# A helical minibinder on the strands of a mannose-6-phosphate isomerase type II C-terminal domain

A tyrosine stands out at this site, offering both an aromatic ring to pack against and a hydroxyl for hydrogen bonding. It lies beside a patch of isoleucines and valines on the β-strands of the target, a mannose-6-phosphate isomerase type II C-terminal domain-containing protein. The binder is a 93-residue minibinder that meets this surface with two helices. All structures and binding outcomes described here are computed predictions, not measurements.

Target sequence: MQNLNEEVIRPWGSYYNIQGDNNSGYKVKKLIISTGKRISLQSHKKRSEHWIIIKGTAKIRLGDDYHILNKNQSIYVPCGVLHRIENIGNENVEIIEVQVGSYLGEDDIERFHDDFDRT

Starting binder sequence: DSFESDFKALRKQAETFLKEFLRLNEEEEEEEEEEEEEEDGEGAAERRRKRREARAQRNAKRNEMAMELAELFLKIMQLQQKMQRSHKFYSHQ

Predicted starting complex, target first:
């Protein structure tokens, strides 16, 4: 059961659930990525994502392309595309993530490389 | 309660704006696919320049909407945290 506004701890930082669920067809989260950390290289079969940078500097992998995004920039992650967020700056990276799709369960993830061996 | 009603209205506002944001992004994807199918020919360089300018304008608009959306959801998160703190306080009385 998800607890709204409770910080969910991850090895790379944390996130908060803000709004939405499987029935609404979207989920909105705030991600906090610690300096020097990155999420796993991953893909999702049934959802796409929009990432909006609200703090810090993020290096984003999207397929085989890399993007450096700062505050007030955003990017679209198509369904099925390999992606990763890395904090390359000196402060937390904070991102509003909007997930959209037919299935938004936390088990819809395939990890290809994980600094924390969570495969 | 007026606070709960305001919160519900804010969540609905954010959901409505989110749906508009998502619709804009779908329209941009369709336009980019059509541009990629455009045949080379006389005047192609000028058409590519105009497409780059239009894309830059769409990206600026998309970024503006994205920031407004982020602000709405950050406000929702802040209110949810305030509501949870108040509820816990009364529950321990």
């Amino acid at each position: 059961m998800q607890n709204l506004n409770e910080e969910v701890i991850r090895p790379w930082g944390s996130y908060y659930n803000i709004q939405g669920d499987n029935n609404s067809g979207y989920k909105v989260k705030k991600l906090i990525i610690s300096t020097g950390k990155r999420i796993s290289l991953q893909s999702h079969k049934k959802r796409s994502e929009h990432w909006i940078i609200i703090k810090g500097t993020a290096k984003i992998r999207l397929g085989d392309d890399y993007h450096i995004l700062n505050k007030n920039q955003s990017i679209y992650v198509p369904c099925g595309v390999l992606h990763r967020i890395e904090n390359i700056g000196n402060e937390n990276v904070e991102i509003i993530e909007v997930q959209v799709g037919s299935y938004l369960g936390e088990d819809d993830i395939e990890r290809f490389h994980d600094d924390f061996d969570r495969t | 309660d007026s606070f709960e009603s305001d919160f519900k209205a804010l969540r609905k506002q954010a959901e409505t704006f989110l749906k508009e944001f998502l619709r804009l992004n779908e329209e941009e994807e369709e336009e980019e696919e059509e541009e990629e199918e455009e045949e080379d020919g006389e005047g192609a360089a000028e058409r590519r320049r105009k497409r780059r300018e239009a894309r830059a304008q769409r990206n600026a608009k998309r970024n503006e909407m994205a920031m407004e959306l982020a602000e709405l959801f950050l406000k929702i998160m802040q209110l949810q945290q305030k509501m949870q703190r108040s509820h816990k306080f009364y529950s321990h009385q």

The tyrosine is target Y26. In the starting design, binder helix 1 runs past target Q19, Y26, V98, V100 and H50. Helix 2 crosses target I52, I54, I96, V28 and I18, reaching from N72 and S74 on one side to the N5 loop on the other. Each candidate is made from, and compared with, the best design so far, called the reference. Mutations always refer to the binder.

## The polar rim: target Y26, Q19 and H50

With E15D, predicted binding is unchanged. Binder E15 on helix 1 packs against target Y26 and hydrogen-bonds to it, and aspartate does the same. A carboxylate suits a tyrosine hydroxyl, and one that is a carbon shorter apparently still reaches. The starting design remains the reference.

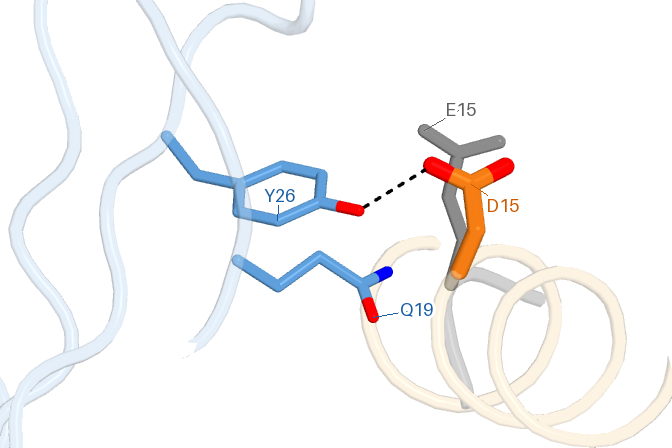
E15D near target Q19 and Y26, with the old side chain in gray, the new one in orange and target residues in blue. These views use one predicted model apiece and draw its polar contacts as dashes; the text counts only contacts that most of the models share.

R11Q + I76H is expected to be a far weaker binder. In the reference, binder R11 lies against target Q19 and bonds to it through its backbone, while I76 on helix 2 rests on target I18. The candidate has no reliable placement on the target. A shorter side chain at 11 or a polar ring against isoleucine could each be responsible.

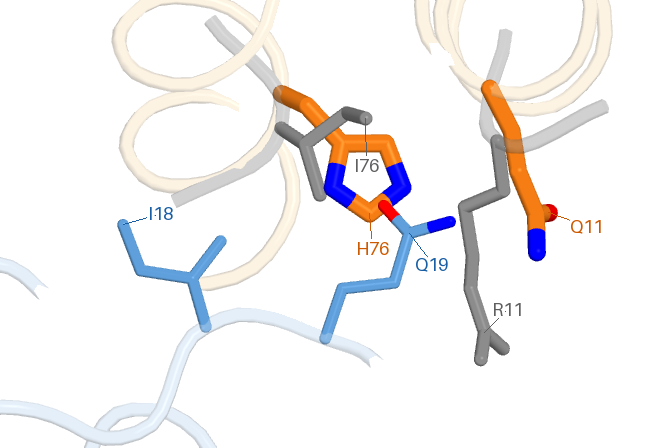
R11Q + I76H with target I18 and Q19.

For F21T + Q80H, predicted binding is sharply reduced. Binder F21 normally packs against target H50, and Q80 both touches and hydrogen-bonds to target N5. Threonine offers much less surface than a phenyl ring, and histidine lacks glutamine's flexible amide. The modelled complex is too uncertain to show which change matters.

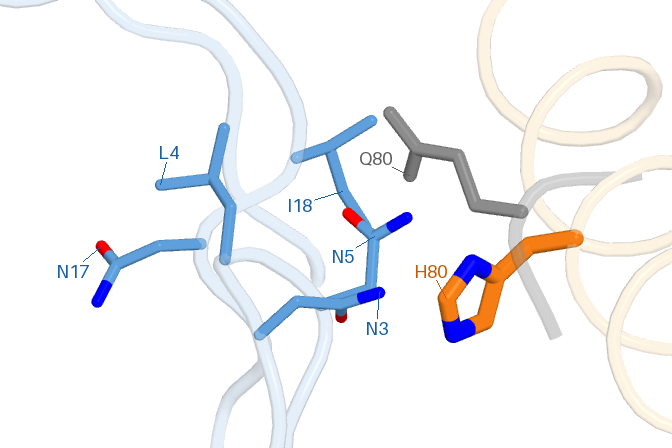
Q80H with target N3, L4, N5, N17 and I18.

E15W + N25Y also greatly reduces predicted binding. It removes the carboxylate that bonds to target Y26 and the small amide that sits against target H50. Two bulky aromatics may crowd helix 1 away from the surface, although no dependable binding geometry emerges to confirm this.

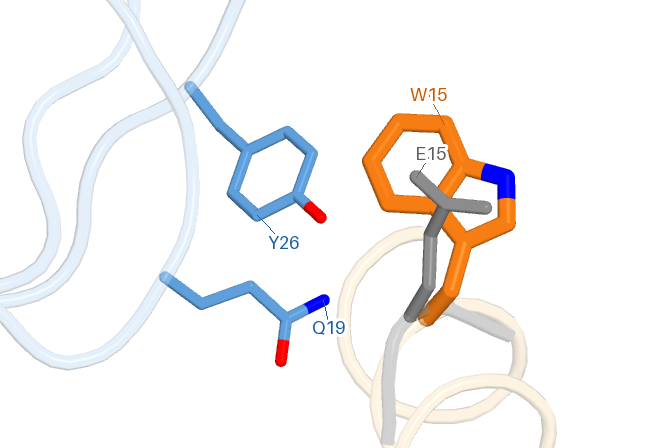
E15W with target Q19 and Y26.

## Along helix 2

With M77L, predicted binding is improved. Binder M77 packs against target Y16, I18 and K30, and leucine keeps these contacts, though the backbone hydrogen bond to target N5 disappears. The contacts alone do not explain the gain. Leucine has fewer rotatable bonds and favors helices, so it may fill the same space at a lower conformational cost. This candidate becomes the reference.

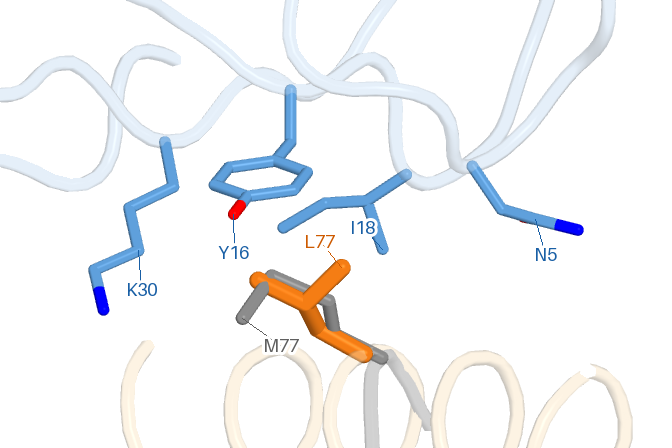
M77L among target N5, Y16, I18 and K30.

M65I is expected to bind much more weakly. Neither residue at this helix 2 position makes lasting contact with the target, yet the interface shifts. Binder R11 loses its backbone bond to target Q19, E15 stops packing on target Y26, and A70 leaves target I52, which binder F21 now touches. A β-branched side chain may disturb how the binder's helices fit together.

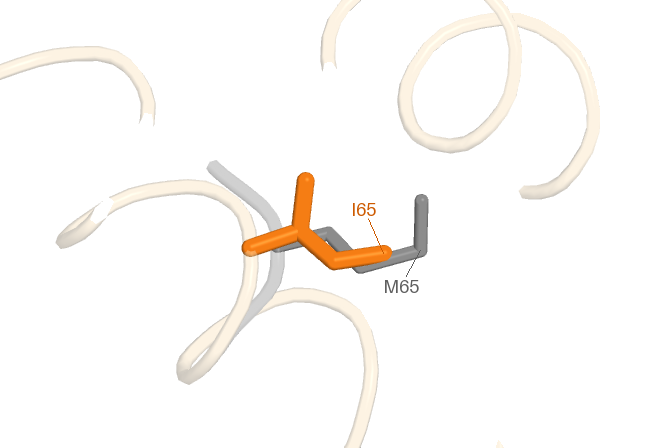
M65I, with no target residue close enough to be drawn.

E15P + M67F brings a large reduction in predicted binding. Phenylalanine at 67 rests against target N72 as methionine does. Proline at 15, however, only grazes target Q19 and Y26, giving up glutamate's packing and hydrogen bond. Since proline also distorts helices, it is the likelier cause, but M67F is not tested alone.

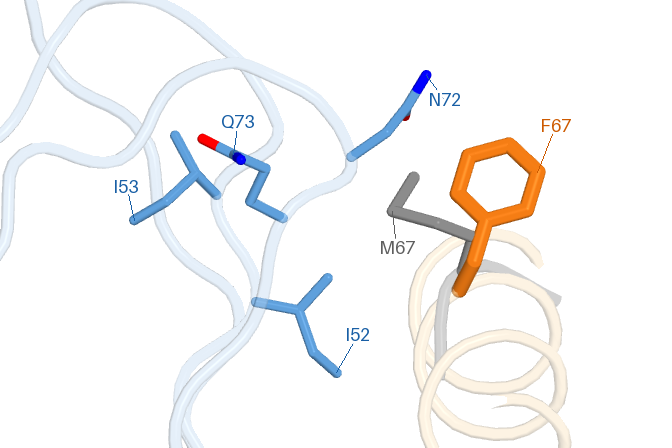
M67F with target I52, I53, N72 and Q73.

## The tip of helix 2 and the target N5 loop

Y90L leaves predicted binding unchanged. Position 90 lies near the binder's C-terminus, where neither tyrosine nor leucine holds a contact with the target, so the exchange probably has little to act on. It is not kept.

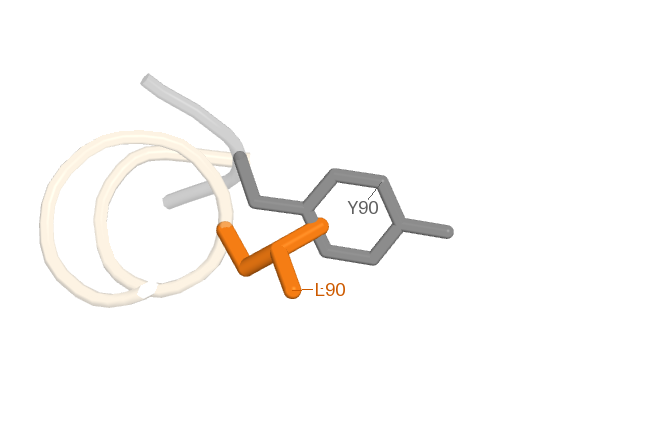
Y90L, with no target residue near enough to appear.

Q84R is likewise expected to bind about as well as the reference. Binder Q84 lies against target N5, whereas arginine hydrogen-bonds to that residue's side chain and backbone. Such bonds at the edge of an interface compete with water, which may be why they bring no net gain. Q84 stays.

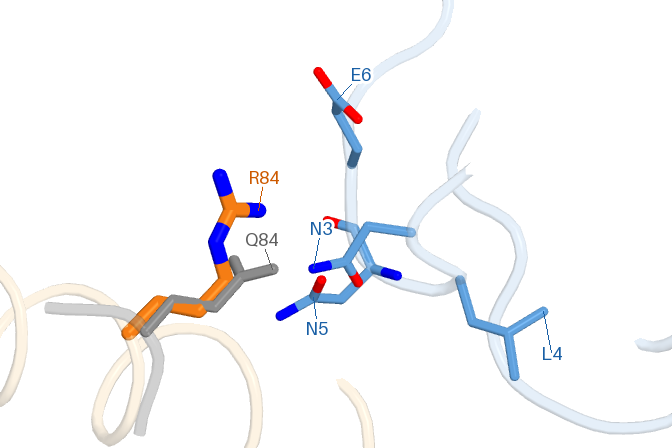
Q84R with target N3, L4, N5 and E6.

## Helix 1 beside target Q19

For R11Y + E29L, predicted binding is essentially the same. Tyrosine reproduces both the packing on target Q19 and the backbone bond to it, suggesting that arginine's charge is dispensable. Farther along helix 1, leucine at 29 packs against target Y76, which glutamate only brushes. Neither mutation is carried forward.

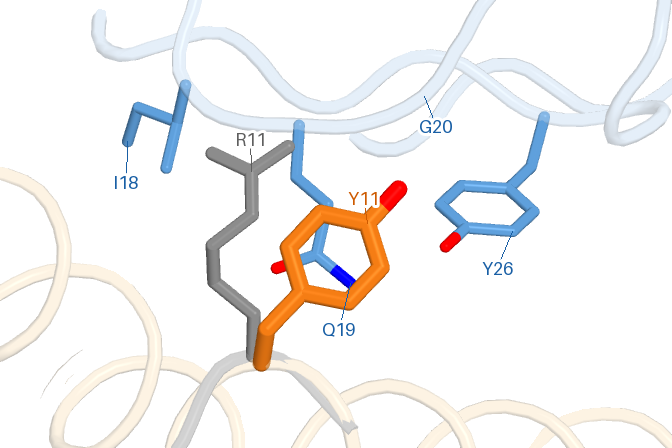
R11Y with target I18, Q19, G20 and Y26.

R11N is expected to be a much weaker binder. Asparagine forms a side-chain hydrogen bond to target Q19, but the packing and backbone bond are lost, as is the bond from binder E15 to target Y26. New contacts of binder M67 with target I54 and binder L77 with target N5 do not compensate. Taken with the tyrosine and glutamine candidates, this suggests that position 11 needs a large side chain to lie along Q19.

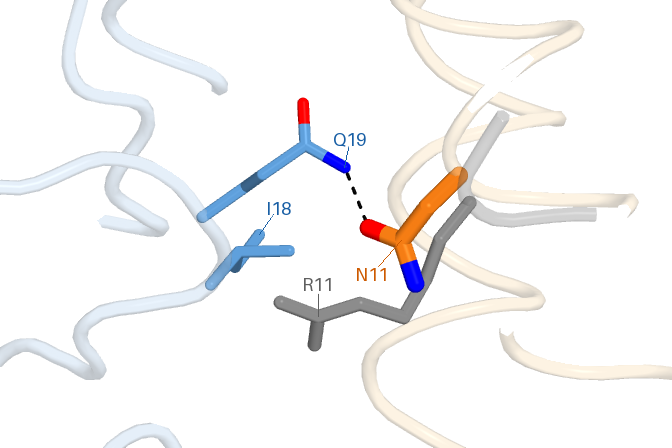
R11N with target I18 and Q19.

## The leucines facing the strands

With E15L + L77D, predicted binding is severely reduced, and the binder has no convincing position on the target. Leucine at 15 cannot hydrogen-bond to target Y26. Aspartate at 77 brings a charge to the spot where leucine packs against target Y16, I18 and K30. The nearby lysine could in principle pair with it, but partly burying a carboxylate is costly. Both mutations may contribute.

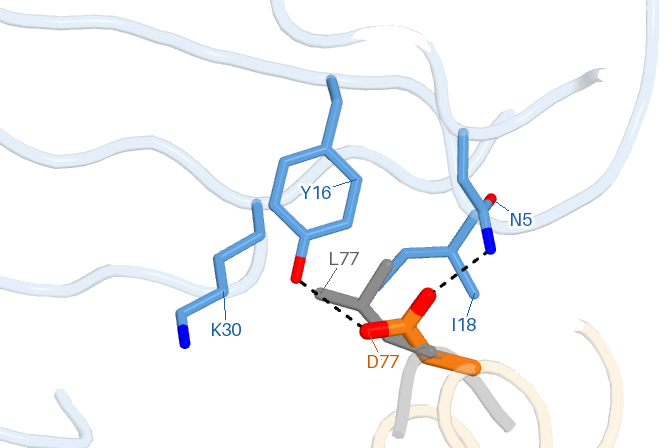
L77D among target N5, Y16, I18 and K30.

E15D + L74V makes no appreciable difference to predicted binding. Aspartate again preserves the packing and hydrogen bond with target Y26. Binder L74 contacts target K30, I54 and I96, while the smaller valine only skims the isoleucines, and binder Q80 stops packing on target N5. Close packing at 74 seems not to be essential. The reference stays as it is.

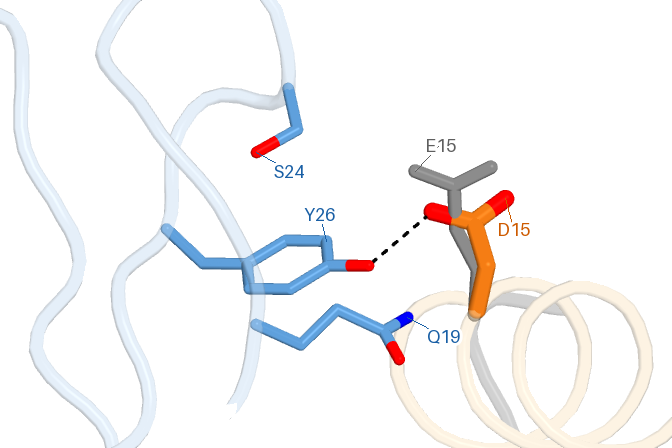
E15D with target Q19, S24 and Y26.

The candidate M67T + L77I is expected to be a far weaker binder. Threonine still touches target N72. Isoleucine keeps leucine's contacts with target I18 and K30 but misses Y16. Binder Q80 also loses its bond to the backbone of target I18, while binder F73 gains contact with target I96. Both new residues are β-branched and may strain helix 2, so the loss cannot be assigned to position 77 alone.

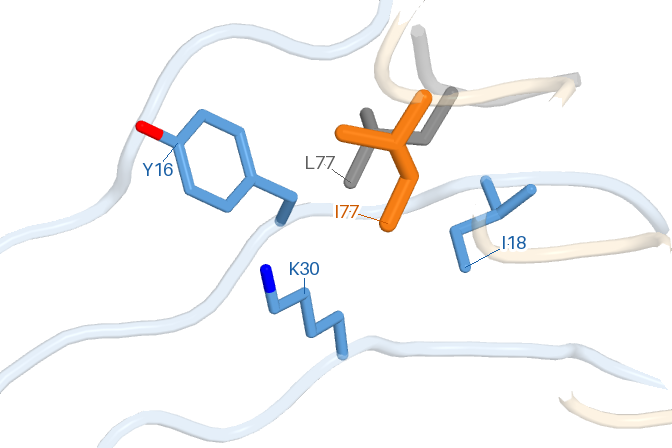
L77I with target Y16, I18 and K30.

L22D reduces predicted binding drastically. Binder L22 on helix 1 packs against target H50 and V100, and with aspartate there, no credible complex is predicted. A short, charged side chain presumably cannot cover the valine and would have to shed water to approach it. As a lone mutation, this is direct evidence that the position matters in the predictions.

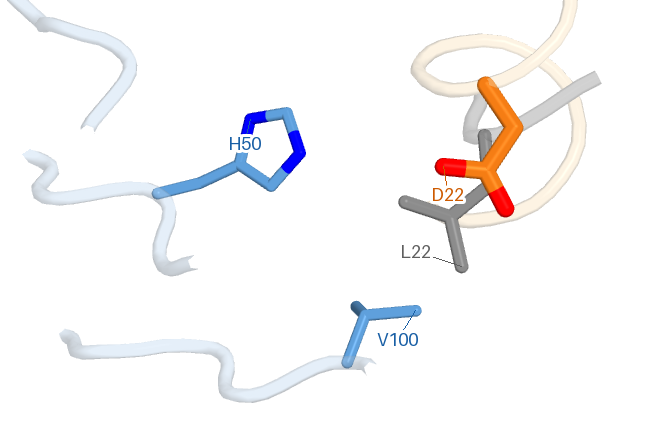
L22D beside target H50 and V100, with the variant laid onto the earlier design's pose.

## The flanks and center of the contact surface

E28A + R62L is expected to be a stronger binder. Neither position holds a target contact before or after the change; the bond from binder R62 to target S74 in the starting design is already absent from the reference. The contact gained is a hydrogen bond from binder N63 to the backbone of target N72. Alanine and leucine both suit helices and may settle the binder's shape, though their effects cannot be separated. The pair joins M77L in the new reference.

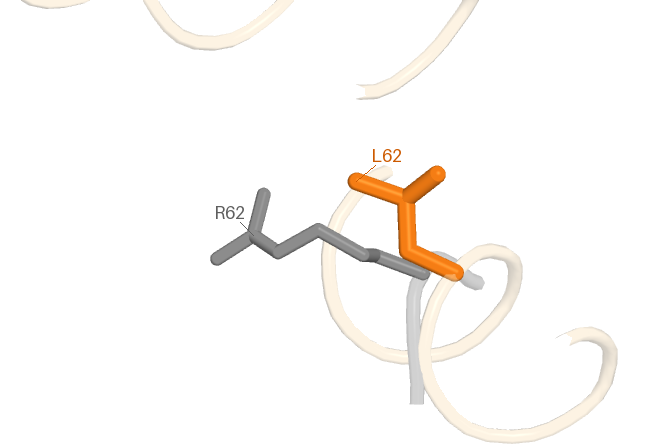
R62L, with no target residue within drawing range.

With E15L alone, predicted binding is reduced. Leucine still packs against target Y26 but cannot accept its hydrogen bond. Helix 1 loosens elsewhere too: binder R11 loses its backbone bond to target Q19, L18 leaves target V98, and L22 leaves target H50. Binder N63 gains a bond to the backbone of target S74. The carboxylate at 15 appears to help hold helix 1 in place.

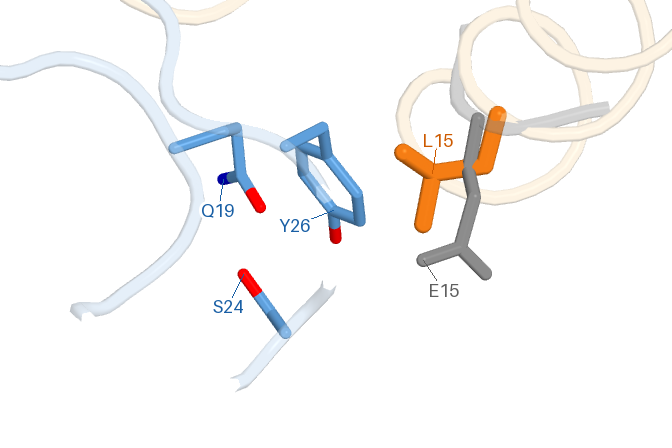
E15L with target Q19, S24 and Y26.

L74V by itself leaves predicted binding unchanged. Of leucine's partners, target K30, I54 and I96, valine retains only I96. This agrees with E15D + L74V and suggests that a smaller nonpolar residue is enough here. The reference keeps L74.

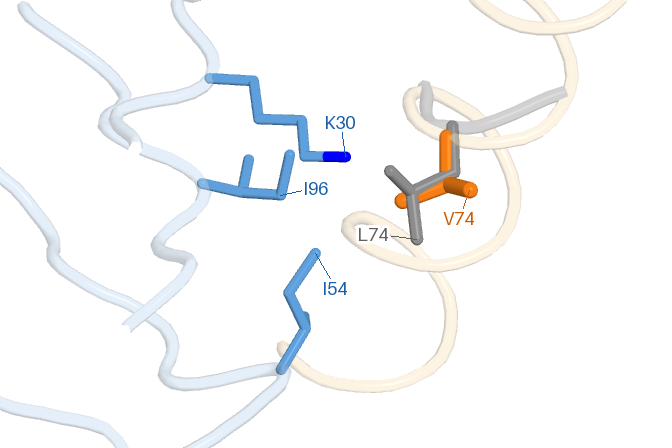
L74V with target K30, I54 and I96.

R23A + N63G is expected to be a weaker binder. Position 23 on helix 1 stays clear of the target with either residue. Glycine at 63 gives up asparagine's bond to the backbone of target N72, and nearby binder A66 and M67 both lose contact with target I52. The missing bond and glycine's flexibility could loosen this stretch of helix 2, although R23A may also play a part.

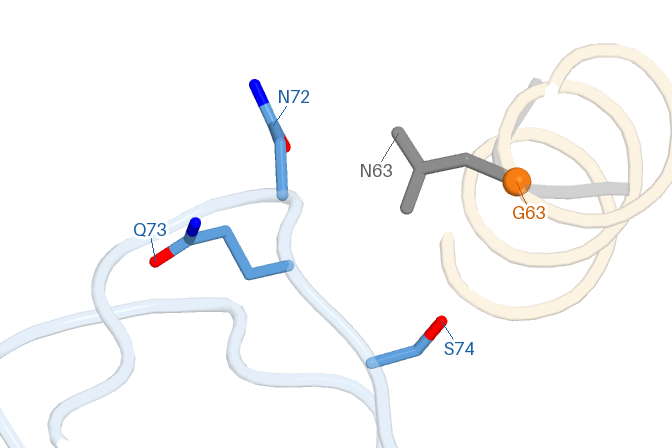
N63G with target N72, Q73 and S74.

## The complete interface

The best design overall carries E28A + R62L + M77L. Its predicted binding is improved over the starting design, and its interface is modelled with confidence. Of the three mutated positions, only 77 touches the target.

Final binder sequence: DSFESDFKALRKQAETFLKEFLRLNEEAEEEEEEEEEEEDGEGAAERRRKRREARAQRNAKLNEMAMELAELFLKILQLQQKMQRSHKFYSHQ

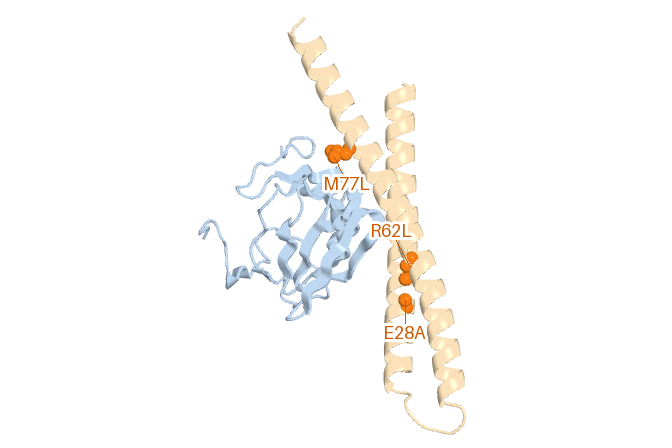
The whole final complex, with the target in pale blue, the binder in pale orange and side chains that differ from the start as orange spheres.

The predictions favor a nonpolar center held between polar contacts. On helix 1, they favor a large side chain at 11, arginine or tyrosine, along target Q19, a carboxylate at 15 for target Y26, and leucine at 22 against target H50 and V100. On helix 2, leucine is the best residue tried at 77, facing target Y16, I18 and K30, while 74 accepts leucine or valine. N63 appears worth keeping for its bond to the backbone of target N72.

Binder L18, A66, A70 and F73 supply further nonpolar packing on the strands but are never mutated. F21, N25, M67, I76 and Q80 also contact the target and change only in pairs, so their individual requirements remain uncertain. Added contacts at 29 or 84 come with no predicted gain.

The predictions disfavor aspartate in place of the leucines at 22 and probably 77, a short side chain at 11, and loss of the carboxylate at 15. Proline, glycine and β-branched residues in the helices call for caution, even away from the target, as M65I shows.